The surface covered by the binder, a nanobody, consisted mostly of loops, with some helix and strand, on an S24 family peptidase from Sphingobium. All structures and effects on binding described here came from a structure prediction model, not from laboratory tests.

Target sequence: MSTPAERLRFARERAGFQSAKDAAASLGVPASTYIGHENGSRGIPRDRAPQYARKFKVTEEWLLYGKGEVDAEPEVPEGAERVVQVPLLGDVPAGPVREAVRHSRGFVLIPESEAPKDSYALRVSGESMNVHAPNGCTIIINPNDIDLFEGRRYVVRTGEGEATFKEYREGPARLVAVSTYDDYEDIRLGGEPIEVLGRVISVTTRL

Starting nanobody: DVQLVESGGGLVQPGGSLRLSCAASESISRRANRAWYRQGPGEQRELVAVIYSTGGTEYADSVKGRFTISRDNAKNMVYLLMSNLRPEDTAVYYCNRLGGRPWGQGTQVTVSS

Folding the sequences together gives this model.
Amino acid sequence: MSTPAERLRFARERAGFQSAKDAAASLGVPASTYIGHENGSRGIPRDRAPQYARKFKVTEEWLLYGKGEVDAEPEVPEGAERVVQVPLLGDVPAGPVREAVRHSRGFVLIPESEAPKDSYALRVSGESMNVHAPNGCTIIINPNDIDLFEGRRYVVRTGEGEATFKEYREGPARLVAVSTYDDYEDIRLGGEPIEVLGRVISVTTRL
Amino acid sequence: DVQLVESGGGLVQPGGSLRLSCAASESISRRANRAWYRQGPGEQRELVAVIYSTGGTEYADSVKGRFTISRDNAKNMVYLLMSNLRPEDTAVYYCNRLGGRPWGQGTQVTVSS
């Protein structure tokens, strides 16, 4: 990534907007203005950069300067942030989460900004992701975010097996453990049928 | 709601060619990986080709050198160009993202003399 315009285009495409025009409409920005920022004919104004960064879920620092983390942390809204209950389930739900709630083991309280629609929680069993999610911790899953991108973490099912929690990497496409133990083998996506069940978006643990 | 639609199948003689198309709805990222799968009569669905977000490709051994996956991100389209078709390529072909659900209707390819 060498220019702010190139980073803006990357961020837009990664956020799922088909065209610069679609993104401009969603932002409420005149199409000609946004297109000029994305093609590099105009610099991205400092007072506009936060809007773009928020919309495409990237950091302002990375967008403007190419430094720091690409992915933005959720921002706290003005005033106190609301907390929502996310159902803690025993397994990945077969149907809508609202129907699985009758089998919940309880709820996890999560800031509303960190709990996308249909989010649910699972208890981690095992050590394959223990660097980020120790055995016994709780992970929050967004079942609607199923597109695989490098470095993101997902609940997946391989074949007819149980759901498992892995990190996706490319070159080649594979699911890897992120563990202090080194005896977990990578799962090549081209060689095994897999189902992506949702993105793991946060980890909660009791100390 | 149908998010991926396959087309372009048909009847072709051995040695022939077909190009399959996969149209994706706006809800699917233009940059996400895409894959073609196939399911022959009485067989399990198998992965045929992948095109990654980075543009890299991978193929099943049975189709290497004969099939080419490509994409047009501007149109949110993915293609499978199949050349030198053989009777064993007869199947319903499906387009999806890796690990995606649900499956579409697919498009039938029949290779027969």

Residues are numbered sequentially along each chain, without an antibody numbering scheme. Every substitution was made in the binder, and each mutant was compared with the working design, the best obtained up to that point.

## Ser53 to Tyr and Gly99 to Arg

Following Ser53 to Tyr in CDR2 and Gly99 to Arg in CDR3, the complex showed greatly impaired predicted binding. Ser53 had grazed target Glu170, and Gly99 had formed a backbone hydrogen bond with target Val196. The mutant could not be placed reliably. Either large side chain may have lacked room, and both were discarded.

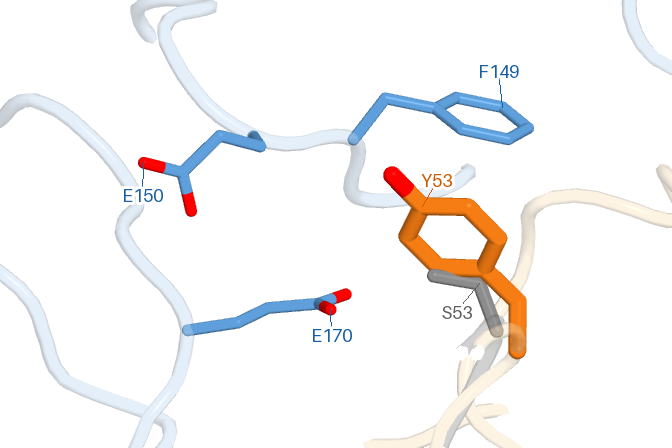
Ser53 to Tyr, overlaid on the earlier pose near target Phe149, Glu150 and Glu170, with the old side chain gray, the new one orange and target residues blue. Dashes in these pictures mark polar contacts in a single prediction; the text counts only contacts that most of the models share.

## Gly99 to Ser

The Gly99 to Ser mutant looked like a better binder in the model. The pose shifted, and serine kept the backbone hydrogen bond to target Val196 while adding contact with that residue and Ile146. A small side chain plausibly filled space without displacing the backbone. This mutant became the working design.

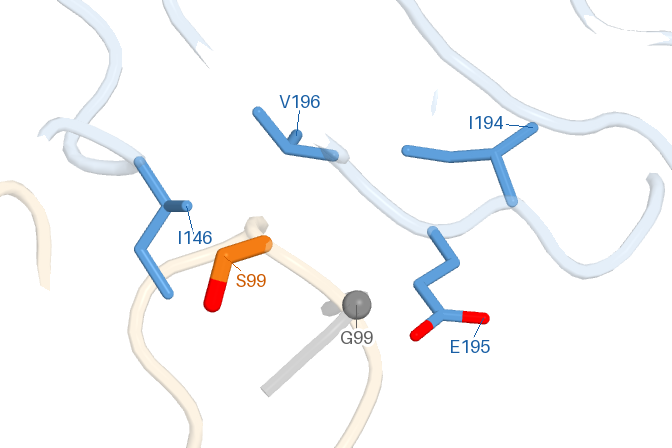
Gly99 to Ser beside target Ile146, Ile194, Glu195 and Val196.

## Gly100 to Leu

Computed binding was weaker for Gly100 to Leu in CDR3. Glycine had only skimmed target Ile194 and Glu195, whereas leucine rested against Pro193 and Ile194. However, binder Ser99 lost its backbone bond to target Val196, and binder Arg101 left target Glu195. The added bulk may have disturbed the loop, and Gly100 was retained.

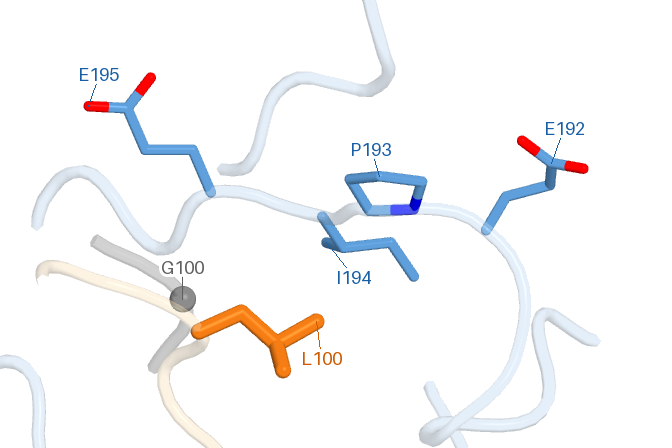
Gly100 to Leu beside target Glu192, Pro193, Ile194 and Glu195.

## Ala32 to His

Ala32 to His in CDR1 tended to worsen predicted binding. Histidine kept alanine's contact with target Asp147 and added a hydrogen bond to it, while binder Arg101 gained bonds to the target backbone. Those gains were apparently outweighed as binder Ser53 and Arg97 lost contact with target Phe149 and Ile146, respectively. Alanine stayed.

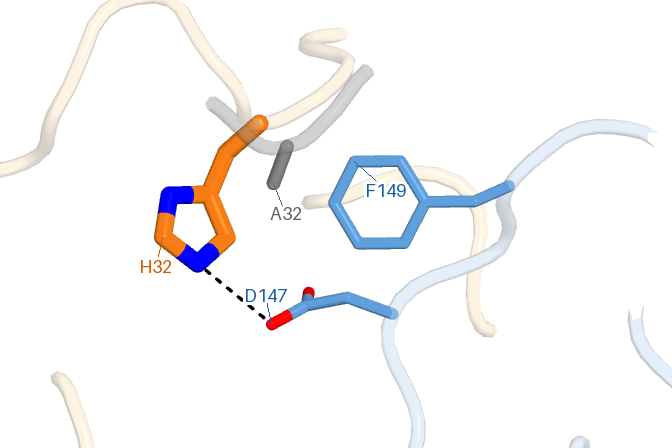
Ala32 to His beside target Asp147 and Phe149.

## Leu98 to Trp

When Leu98 to Trp was introduced into CDR3, predicted binding weakened sharply. Leucine had lain against target Leu189, but with tryptophan the model found no dependable arrangement. The indole ring was probably too large for this hydrophobic site, and leucine was kept.

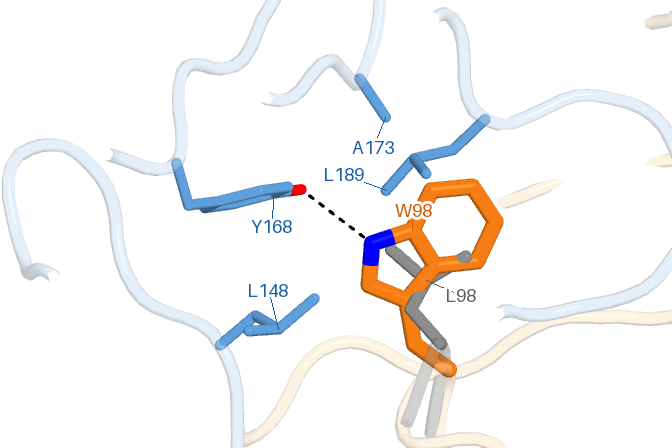
Leu98 to Trp among target Leu148, Tyr168, Ala173 and Leu189.

## Ser99 to Phe and Gly100 to Ala

After Ser99 to Phe and Gly100 to Ala, modelled binding was severely impaired. Ser99 had contacted target Ile146 and bonded to the Val196 backbone, with Gly100 lightly touching Ile194 and Glu195. The mutant's position on the target was uncertain. Crowding of CDR3 was a possible cause, though neither substitution could be singled out, and the pair was dropped.

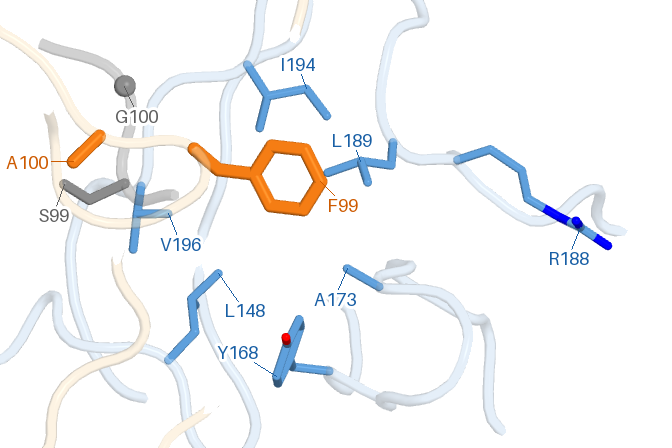
Ser99 to Phe and Gly100 to Ala, with target residues including Leu148, Leu189, Ile194 and Val196.

## Ser53 to Leu

The Ser53 to Leu mutant appeared to be a far worse binder in the prediction. Serine had sat against target Phe149, yet leucine, despite its usual compatibility with aromatic rings, gave no trustworthy complex. Like the earlier tyrosine-containing mutant, this suggested limited room at position 53, which remained serine.

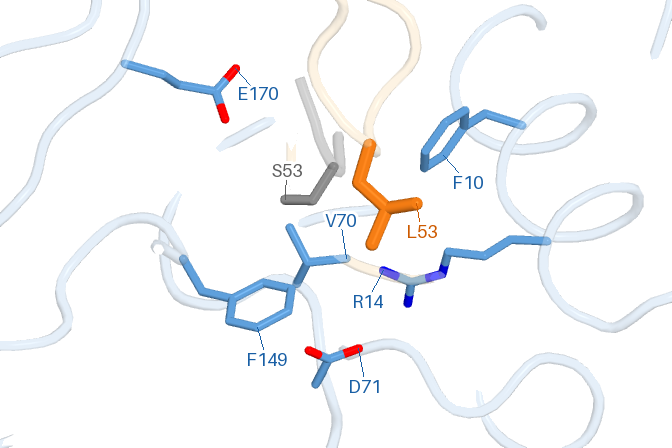
Ser53 to Leu, overlaid on the earlier pose near target Phe10, Arg14, Phe149 and Glu170.

## Asn33 to Ser and Thr54 to Ser

Tighter binding was computed for Asn33 to Ser in CDR1 together with Thr54 to Ser in CDR2. Asn33 had hydrogen-bonded to the backbone of target Leu148. Ser33 bonded there through its own backbone and also to target Tyr168 and Glu170. Ser54 gave up threonine's contact with target Val70 and its bond to Glu170.

As the pose shifted, binder Ser29 engaged target Asp147 and Phe149, while binder Ser99 left target Ile146 and Val196. Closer seating of CDR1 may have explained the gain, but neither substitution was tested alone. Both were carried forward.

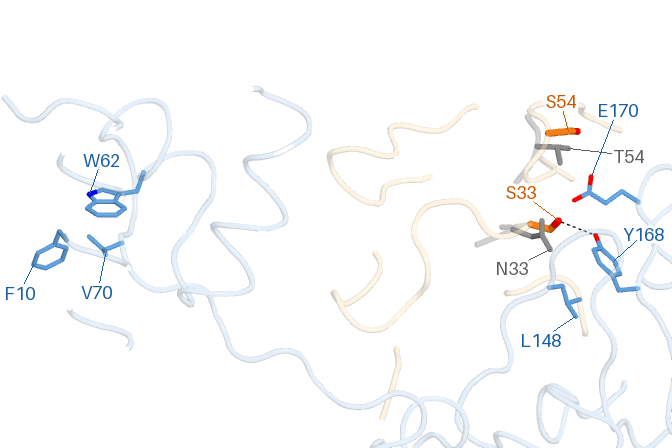
Asn33 to Ser and Thr54 to Ser, with target residues including Val70, Leu148, Tyr168 and Glu170.

## Arg97 to Met and Arg101 to Leu

Arg97 to Met combined with Arg101 to Leu, both in CDR3, greatly worsened predicted binding. Arg97 had contacted target Ile146 and formed a salt bridge with Asp147, which neutral methionine merely brushed. Arg101 had rested on target Pro193, whereas leucine found no stable partner. Binder Ser29 also lost its hold on the target, and new framework bonds to target Glu192 evidently did not compensate. Both arginines were retained.

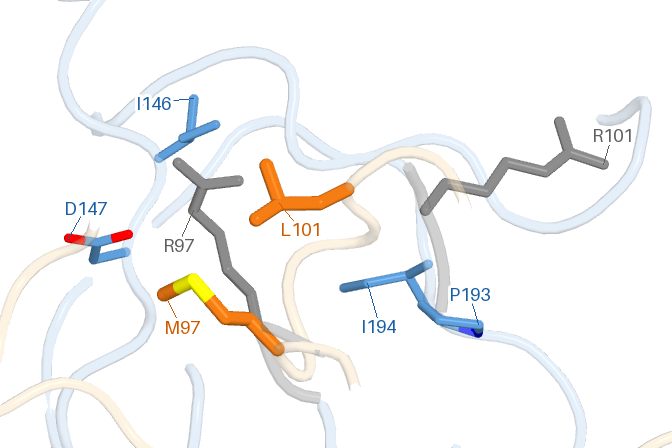
Arg97 to Met and Arg101 to Leu beside target Ile146, Asp147, Pro193 and Ile194.

## Arg97 to Asp

With Arg97 to Asp alone, modelled binding weakened. The salt bridge gave way to a negative charge near target Asp147. Binder Arg34 lost its own bridge to that residue, and binder Ser33 its bonds to target Leu148 and Glu170. Both mutants at position 97 were consistent with a preference for positive charge, so arginine stayed.

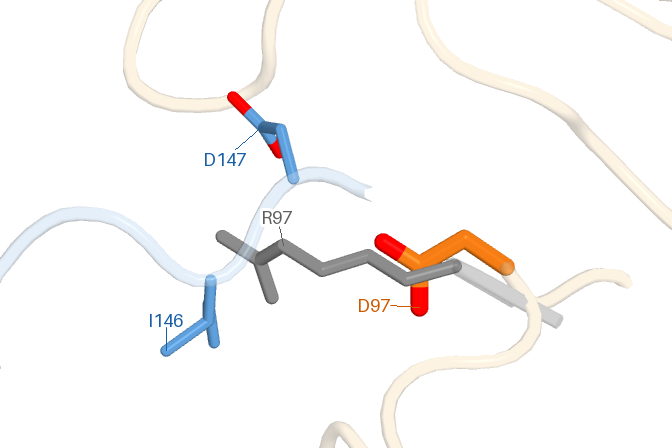
Arg97 to Asp beside target Ile146 and Asp147.

## Ile28 to Trp

Following Ile28 to Trp in CDR1, predicted binding was essentially unchanged. Both side chains made only marginal contact with target Asp147, although binder Arg31 lost contact with target Phe149. The position seemed peripheral enough to tolerate bulk, and the substitution was not adopted.

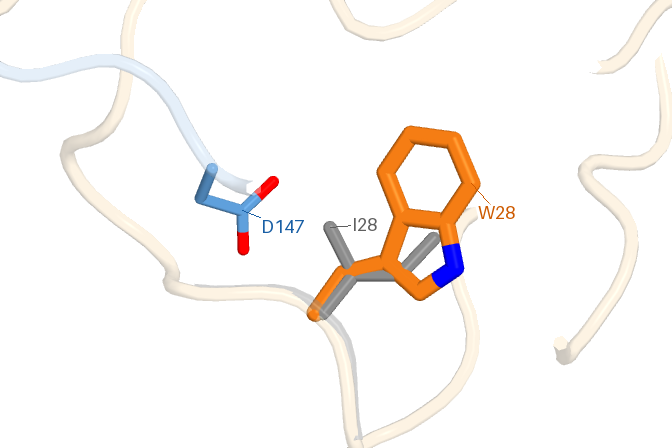
Ile28 to Trp near target Asp147.

## Ser99 to Val

The Ser99 to Val mutant looked like a much poorer binder in the model. Ser99 by now formed its backbone hydrogen bond with target Ile194. Valine preserved this and added hydrophobic contact with target Leu148, Ile194 and Val196, but binder Ser33 lost its bonds to target Leu148 and Glu170. The branched side chain may have pushed CDR1 out of place, and serine was kept.

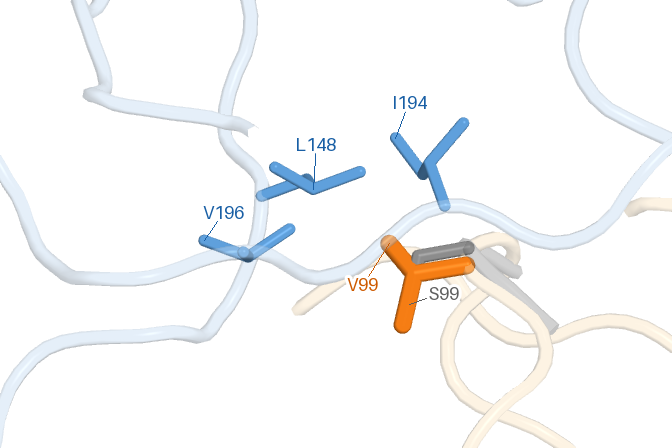
Ser99 to Val among target Leu148, Ile194 and Val196.

## Arg31 to Gly

Computed binding was tighter for Arg31 to Gly in CDR1. Arginine had leaned on target Phe149, while glycine only grazed Phe10, Arg14 and Phe149. New hydrogen bonds joined binder Ser29, Ser53 and Ser54 to target Asp147, Glu150 and Glu170, respectively. Removing the long side chain probably let both loops settle closer. This mutant became the working design.

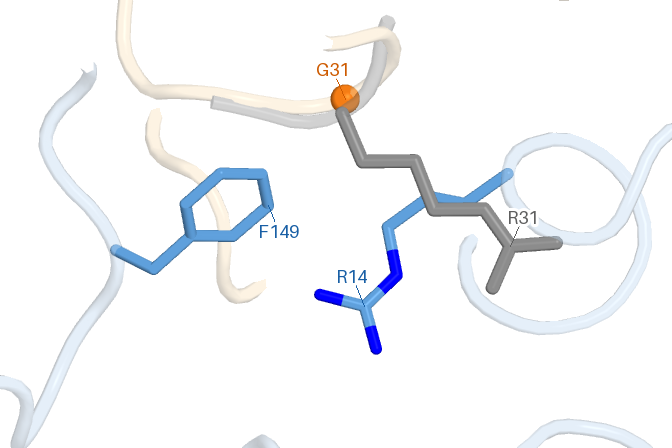
Arg31 to Gly near target Arg14 and Phe149, with the old binder overlaid on the new pose.

## Arg30 to Lys and Leu98 to Asn

Arg30 to Lys in CDR1, paired with Leu98 to Asn, tended to reduce predicted binding. Position 30 barely reached the target with either residue. Asparagine exchanged leucine's contacts with target Tyr168, Ala173 and Leu189 for a hydrogen bond to Tyr168. Lost hydrophobic packing was the likelier cause, although it was not isolated, and neither change was kept.

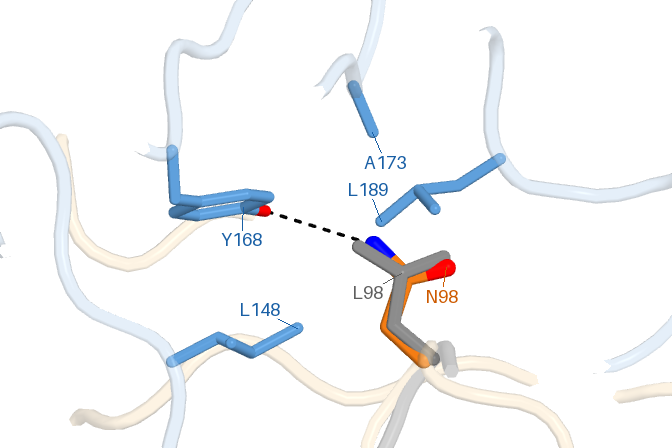
Leu98 to Asn among target Leu148, Tyr168, Ala173 and Leu189.

## Ser99 to Gly

When Ser99 was changed back to Gly, predicted binding weakened. The backbone hydrogen bond to target Ile194 gave way to faint contacts, and binder Arg101 left target Pro193. Glycine may have made the loop too flexible, whereas serine steadied it without the bulk of valine. Ser99 remained.

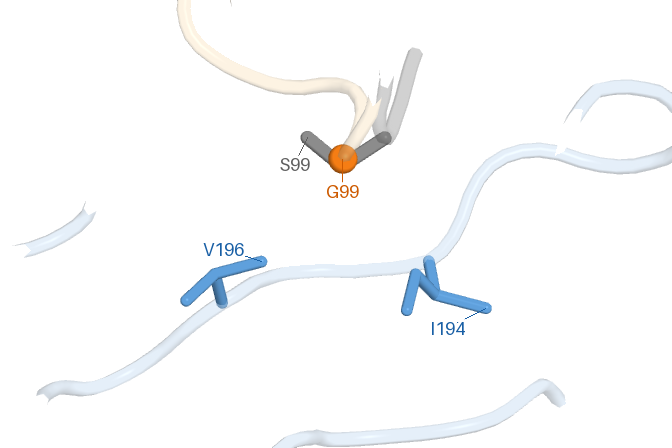
Ser99 to Gly beside target Ile194 and Val196.

## Gly31 to Ile

After Gly31 to Ile, the complex showed impaired binding in the model. Isoleucine pressed against target Phe10, Glu13, Arg14 and Phe149, where glycine had made little contact. Despite gains in the other loops, binder Ser29 lost a hydrogen bond to target Asp147 and binder Ser33 its backbone bond to target Leu148. Like arginine, isoleucine seemed to obstruct the seating of CDR1, and glycine was retained.

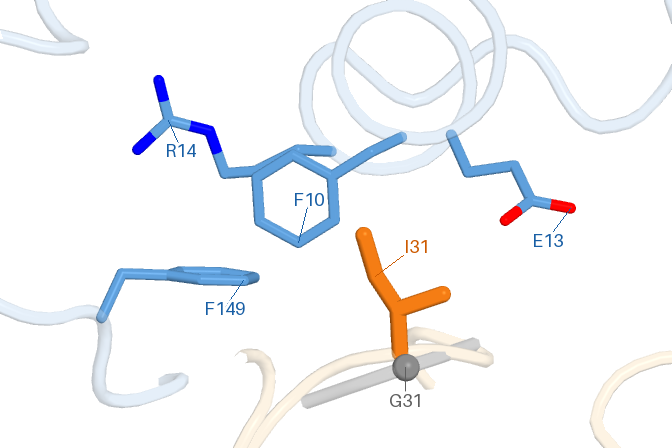
Gly31 to Ile near target Phe10, Glu13, Arg14 and Phe149, with the old binder overlaid on the new pose.

## Tyr52 to Val

The Tyr52 to Val mutant, altered in CDR2, was predicted to bind about as well as the working design. Tyrosine had covered target Glu170, Gly171 and Ala173 and bonded to the Ala173 backbone, while valine contacted only Glu170. Binder Ser33 gained a bond to target Leu148, but the contacts did not clearly explain why the loss cost so little. Tyrosine stayed.

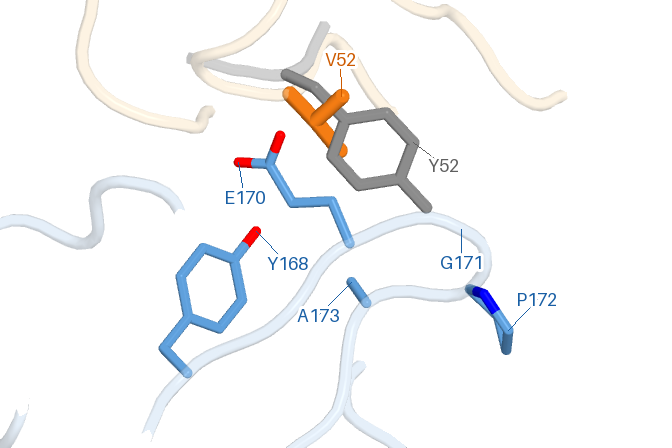
Tyr52 to Val beside target Tyr168, Glu170, Gly171, Pro172 and Ala173.

## The resulting design and the target's preferences

The best design carried Arg31 to Gly, Asn33 to Ser, Thr54 to Ser and Gly99 to Ser. Its interface was modelled with confidence, and its predicted binding was far better than that of the starting nanobody.

Final nanobody: DVQLVESGGGLVQPGGSLRLSCAASESISRGASRAWYRQGPGEQRELVAVIYSSGGTEYADSVKGRFTISRDNAKNMVYLLMSNLRPEDTAVYYCNRLSGRPWGQGTQVTVSS

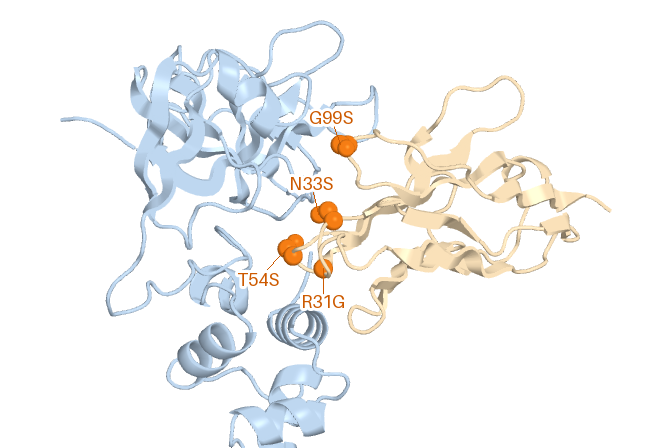
The whole final complex, with the target pale blue, the binder pale orange and side chains that differ from the start as orange spheres.

The predictions favored small binder residues along target Asp147 to Glu150 and around Glu170: glycine at 31, alanine at 32, serine at 53, and serines at 33 and 54, which were tested only together. With Ser29, these supported a network of hydrogen bonds to the target's backbone and side chains. Target Asp147 was best met by positive charge, supplied by binder Arg97 and Arg34. In CDR3, the model preferred a medium-sized hydrophobic residue, Leu98, against target Tyr168, Ala173 and Leu189, followed by Ser99 bonded to the target Ile194 backbone and glycine at 100. Binder positions 28 and 52 tolerated the replacements tried.

The predictions argued against negative charge at binder position 97 and added bulk at 31, 32, 53 and 98 to 100. Larger side chains often gained local contacts while costing the binder its backbone hydrogen bonds to the target, an exchange the model did not favor.